# Mutating a nanobody against a Mycoplasma adenylyltransferase

The surface this nanobody covered on its target, a probable nicotinate-nucleotide adenylyltransferase from Mycoplasma, included a helix, a loop and an exposed strand, with acidic side chains beside hydrophobic ones.

Target sequence: MKIGLYGGSFNPIHIAHLNVAKHAIESLNLDRLIFIPCFQSVDKPLSEYASADHRINMINLVIPDKCEISTYEIDKGEAIESIETFRHFRDLYKDDELFFIMGEDSLVGIHTWQDFQEFDSLLNLVVFRRKLDTSSFVNRFNLKLTWMNNELWNMSAKEIRNGGTRNFLDARVEAYIKLHKLYNL

Starting nanobody: DVQLVESGGGLVNPGGSLRLSCAASGRISSTTIFGWFRQAPGKEREFVVAINRRRIISDAVSLEGRFTISRDNAKNTVYLQINSLRPEDTAVYYCASYDAGDIVVPSREEKYDYWGQGTLVTVSS

All structures were predicted, and each effect came from comparing computed interfaces rather than from measurement. Numbering is sequential along each chain, not by an antibody scheme.

At the start, the nanobody's CDR3 loop paired its backbone with the target's, Asp102 to target Thr71 and Val104 to target Ile69. Its CDR2 loop contributed a salt bridge from Arg54 to target Asp75. This design was the first running best, and each variant was made from, and compared with, the running best of the moment.

## Val105Thr

Val105Thr, in CDR3, was predicted to leave binding about the same. Threonine is branched like valine but carries a hydroxyl, and it rested against target Glu68 just as valine had. The mutation was not kept.

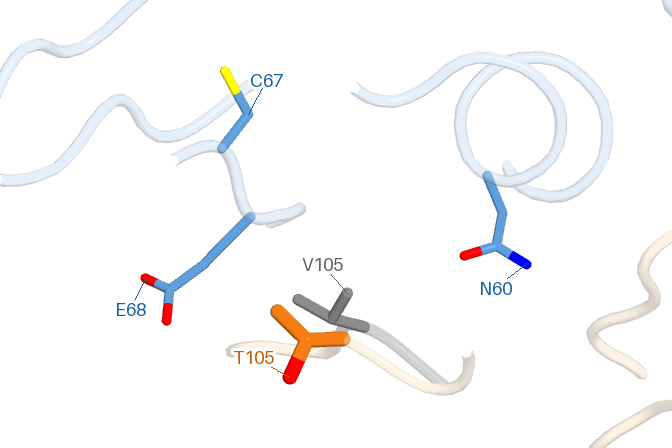
Val105Thr, with the old side chain gray, the new one orange, and target Asn60, Cys67 and Glu68 blue. The close-ups each come from a single predicted structure, whose polar contacts are dashed; only those that persist from model to model count as bonds in the text.

## Ser58Ala

In CDR2, Ser58Ala made little difference to predicted binding and was set aside. The hydrogen bond to target Asn57 came from the backbone, so it survived removal of the hydroxyl. Alanine also touched target Asn60, without evident benefit.

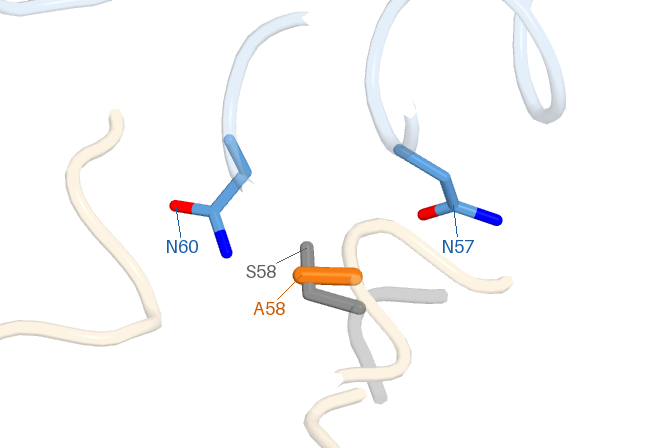
Ser58Ala beside target Asn57 and Asn60.

## Ile57Phe

Ile57Phe, also in CDR2, was predicted to improve binding greatly and became the running best. Isoleucine had only grazed target Asn57, whereas phenylalanine lay against Ile56 on the target helix, probably covering hydrophobic surface that the smaller side chain had missed. Elsewhere, binder Val105 gained contact with target Ile63, and binder Val104 lost contact with target Thr71.

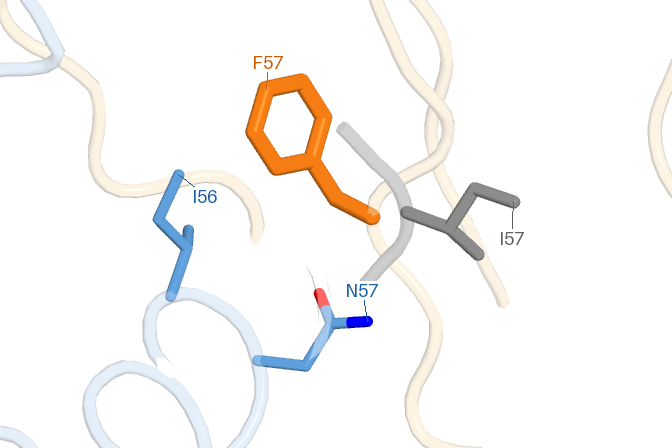
Ile57Phe with target Ile56 and Asn57.

## Arg54His and Asp102Ser

Together, Arg54His and Asp102Ser were predicted to impair binding. Histidine gave up arginine's salt bridge to target Asp75 and found no lasting partner. Serine kept the backbone hydrogen bonds to target Thr71 but lost contact with target Tyr72. The missing charge pair was a plausible cause, though neither mutation was tested alone, and both were dropped.

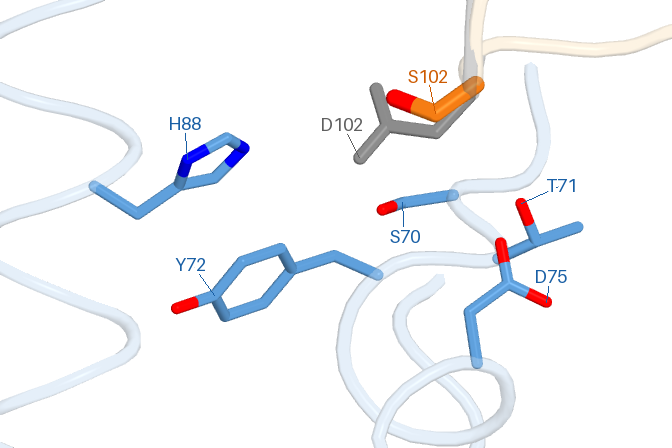
Asp102Ser near target Thr71, Tyr72 and His88.

## Pro106Leu

The CDR3 mutation Pro106Leu was predicted to impair binding and was discarded. Leucine still met target Asn60, but binder Arg55, Asp59 and Val105 lost their respective contacts with target Ile56, Leu61 and Ile63. Proline's ring restricts the backbone and may have held the loop in a shape that seated the wider interface.

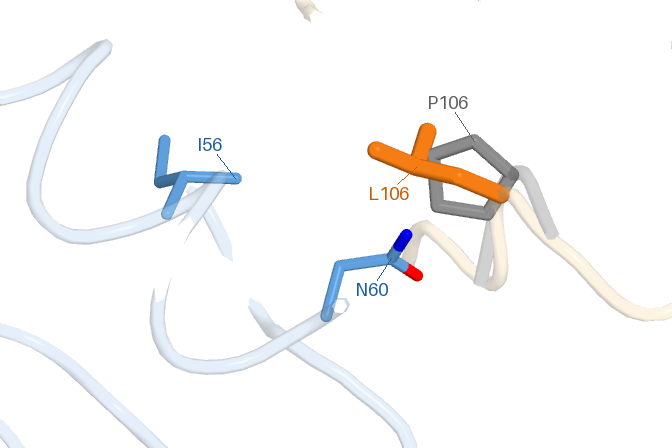
Pro106Leu alongside target Ile56 and Asn60.

## Arg55Lys and Asp59Trp

Predicted binding was impaired when Arg55Lys and Asp59Trp were combined in CDR2, so neither was retained. Arginine had formed salt bridges with target Asp53 and Asp75, while lysine, with its smaller charged group, kept only the one to Asp75. Tryptophan scarcely reached target Leu61, where aspartate had rested. Either loss could have mattered.

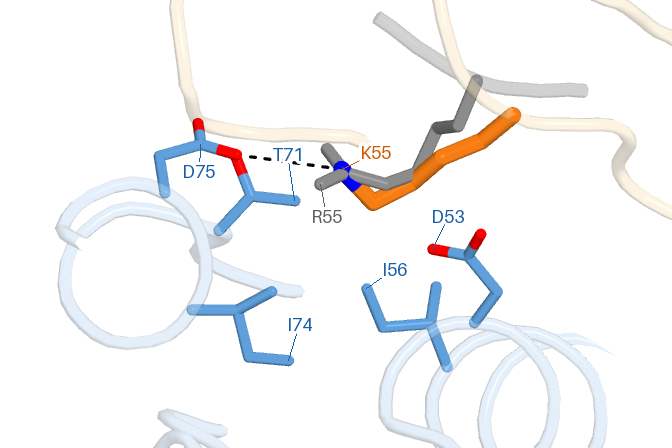
Arg55Lys among target Asp53, Ile56 and Asp75.

## Arg55His

Arg55His was predicted to have little effect on binding, and arginine stayed. Histidine replaced the salt bridges with hydrogen bonds to target Asp53 and Asp75, and leaned on target Thr71 instead of Ile56. The backbone of binder Ile56 also bonded to target Asp53. These polar contacts apparently compensated for the lost charge pairing.

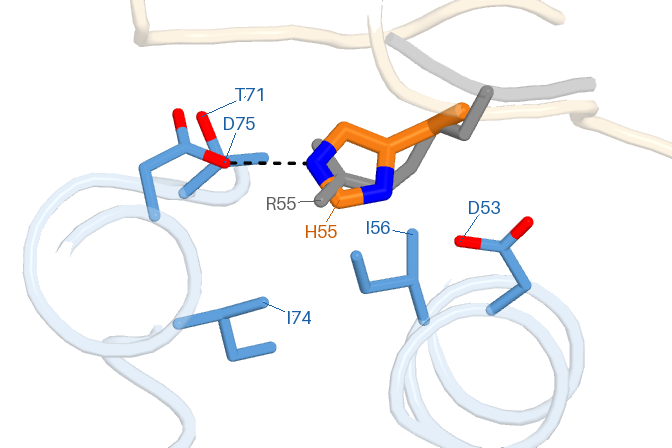
Arg55His with target Asp53, Thr71 and Asp75.

## Phe57Ser

Phe57Ser was predicted to impair binding, leaving phenylalanine in place. Serine made a backbone hydrogen bond to target Asn57, but the ring's contact with target Ile56 was gone. Binder Arg55 also lost its hold on target Asp53 and Ile56, suggesting that the ring helped position its neighbour.

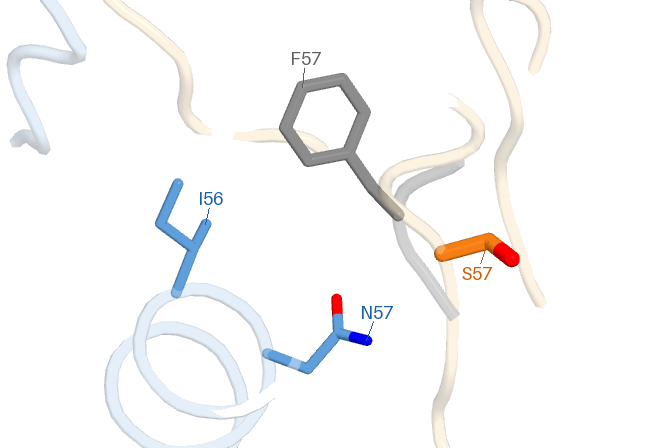
Phe57Ser next to target Ile56 and Asn57.

## Ile103Phe and Pro106Gly

A variant pairing Ile103Phe with Pro106Gly was predicted to impair binding severely and was not kept. Phenylalanine retained isoleucine's contacts with target Ile34, Glu68, Ser70 and Phe89 and added Leu92, while glycine bonded to target Asn60 through its backbone. However, binder Asp102 lost its backbone bonds to target Thr71. Extra bulk, extra flexibility or both may have displaced the loop.

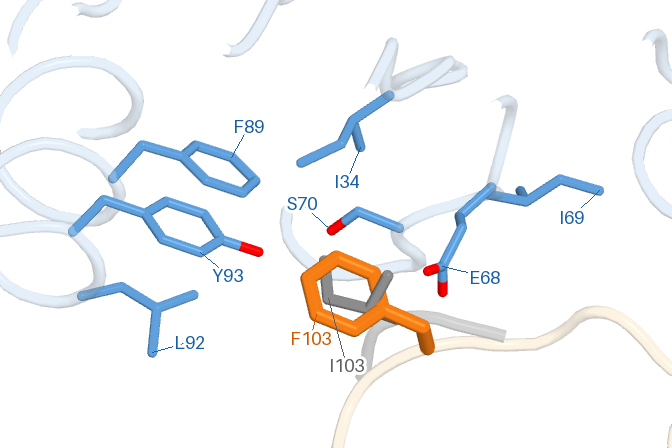
Ile103Phe amid target Ile34, Glu68, Ser70, Phe89 and Leu92.

## Asp102Glu

Predicted binding hardly changed with Asp102Glu, which was not carried forward. The longer side chain traded contact with target Tyr72 for contact and a hydrogen bond with target His88. The backbone bonds to target Thr71 persisted, and they probably mattered more than either side chain.

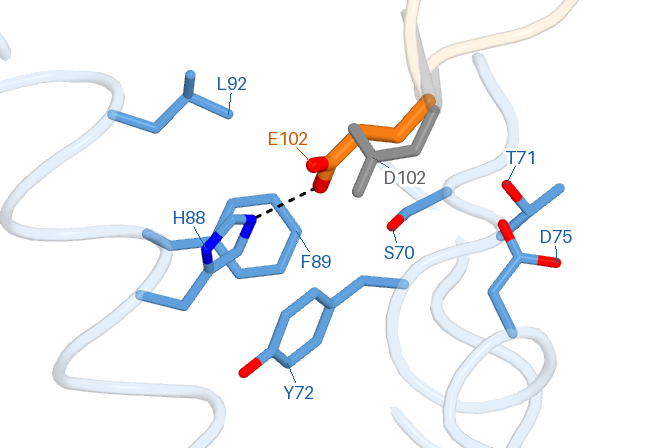
Asp102Glu near target Thr71, Tyr72 and His88.

## Arg55Phe

Arg55Phe was predicted to impair binding and was dropped. The ring touched target Asp53, Ile56, Thr71 and Ile74, but the salt bridges disappeared. Unlike histidine, phenylalanine has no side-chain donor to offer the target's aspartates, which could explain why the two rings fared differently.

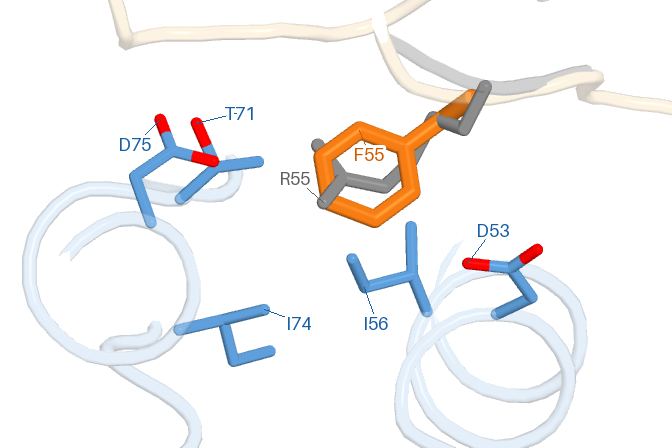
Arg55Phe among target Asp53, Ile56, Thr71, Ile74 and Asp75.

## Arg53Glu and Ile56Asn

Arg53Glu and Ile56Asn, both in CDR2, were together predicted to improve binding, and this variant became the running best. The contacts did not explain the gain. Binder position 53 had no stable target partner before or after, and position 56 only brushed target Asn57 in both designs. Neither mutation could be credited separately.

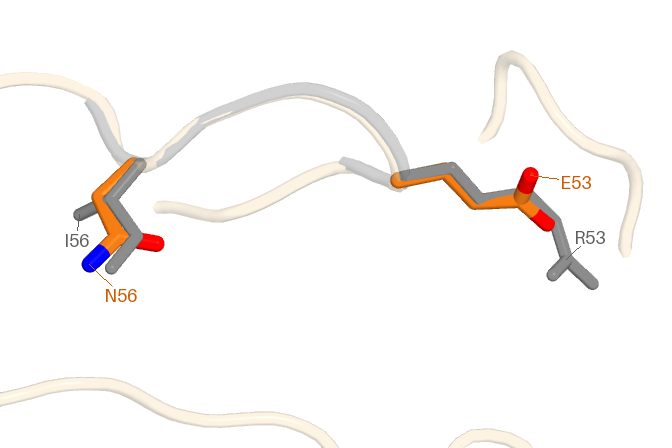
Arg53Glu and Ile56Asn, with no target residue near enough to draw.

## Ser107Asn

Ser107Asn, in CDR3, left predicted binding essentially unchanged and was not adopted. Serine already formed a hydrogen bond with target Asn60. Asparagine lay against the same residue and bonded to its backbone, apparently an even exchange.

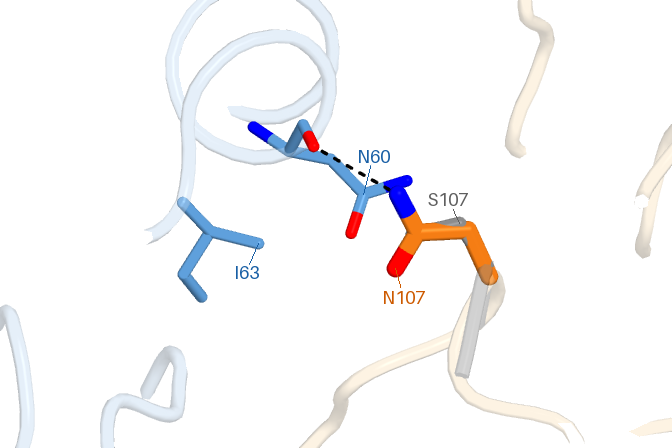
Ser107Asn beside target Asn60 and Ile63.

## Asp102Asn

Removing a charge with Asp102Asn was predicted to neither improve nor impair binding appreciably, so aspartate remained. Asparagine preserved the backbone bonds to target Thr71 and added contact with target Tyr72. As with glutamate, the side chain seemed secondary to the backbone.

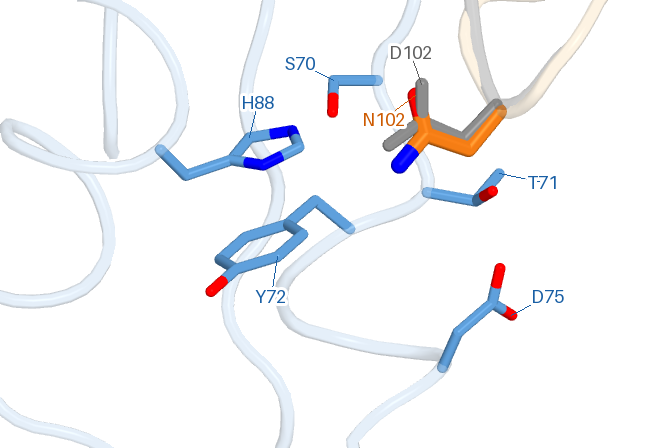
Asp102Asn with target Ser70, Thr71 and Tyr72.

## Pro106Gly

On its own, Pro106Gly was predicted to impair binding severely and was discarded. Proline had sat against target Asn60, but the variant could not be placed reliably on the target, so its contacts were unknown. Together with the leucine result, this suggested that the loop depended on proline's rigidity.

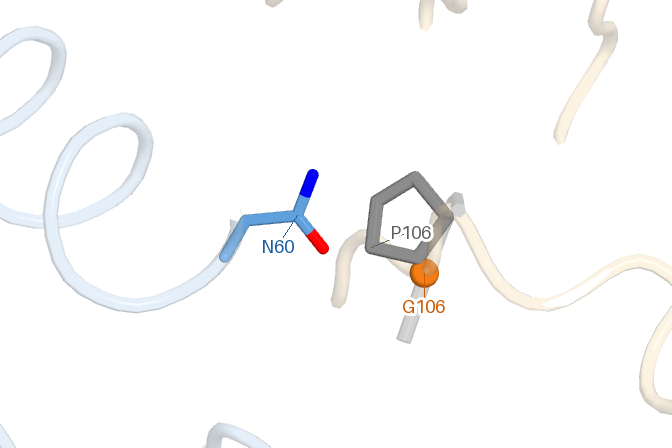
Pro106Gly laid onto the earlier design's pose, near target Asn60.

## Arg108Trp

The CDR3 mutation Arg108Trp was predicted to impair binding greatly, and arginine was retained. It had donated hydrogen bonds to the backbone of target Pro64 and Cys67. The variant's modelled position was too uncertain to interpret, but a bulky indole would probably struggle to reproduce the bonds of arginine's long, flexible side chain.

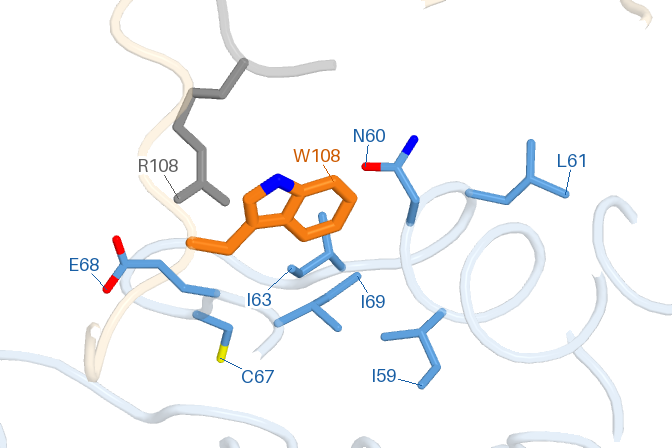
Arg108Trp superimposed on the earlier design's pose, with target Ile63, Cys67 and Glu68.

## Asp102Glu and Pro106Glu

Combining Asp102Glu with Pro106Glu was predicted to impair binding sharply, and neither was kept. Binder Glu102 lost the backbone bonds to target Thr71 and met target Leu92 and Tyr93 instead, while binder Glu106 lost proline's contact with target Asn60. Binder Phe57 also left target Ile56. Since Asp102Glu alone had been neutral in an earlier running best, losing proline was the likelier cause.

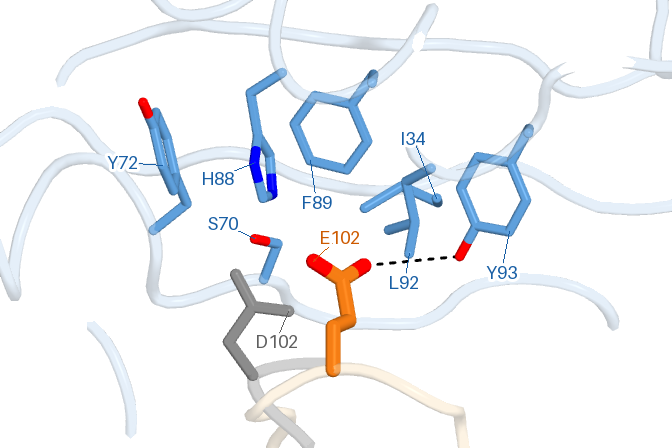
Asp102Glu near target His88, Phe89, Leu92 and Tyr93.

## The final design: Arg53Glu, Ile56Asn and Ile57Phe

The best design overall carried Arg53Glu, Ile56Asn and Ile57Phe, all in CDR2. Together they were predicted to improve binding greatly over the start, and the interface was modelled with confidence.

Final nanobody: DVQLVESGGGLVNPGGSLRLSCAASGRISSTTIFGWFRQAPGKEREFVVAINERRNFSDAVSLEGRFTISRDNAKNTVYLQINSLRPEDTAVYYCASYDAGDIVVPSREEKYDYWGQGTLVTVSS

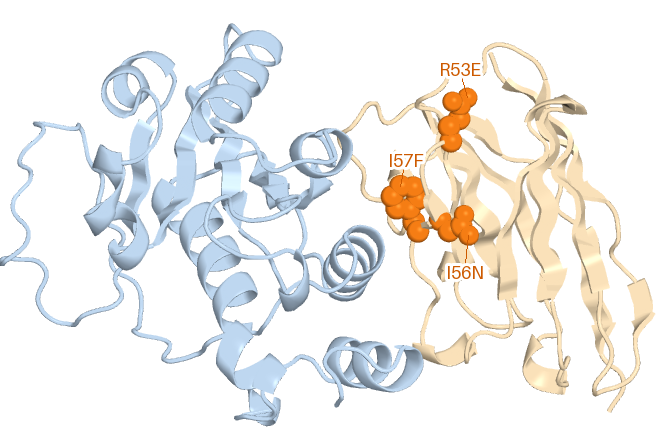
The final complex, with the target pale blue, the binder pale orange, and the Arg53Glu, Ile56Asn and Ile57Phe side chains as orange spheres.

## What this target wants from a binder

In CDR2, the predictions favored phenylalanine at position 57 to cover target Ile56, and a hydrogen-bond donor, arginine or histidine, at 55 to engage target Asp53 and Asp75. Binder Arg54 also paired with that acidic patch. Glu53 and Asn56 were favored as a pair on the binder, for unclear reasons.

In CDR3, they favored preserving the backbone pairing of positions 102 and 104 with target Thr71 and Ile69, with hydrophobic Ile103 against target Ile34 and Phe89. Proline at 106 and arginine at 108 had the clearest support, while binder Lys111 supplied an untested salt bridge to target Glu68. Positions 58, 102, 105 and 107 tolerated conservative mutations without predicted gain.

The predictions argued against a small polar residue at binder position 57, a nonpolar ring at 55, tryptophan at 108, and every replacement tried for Pro106.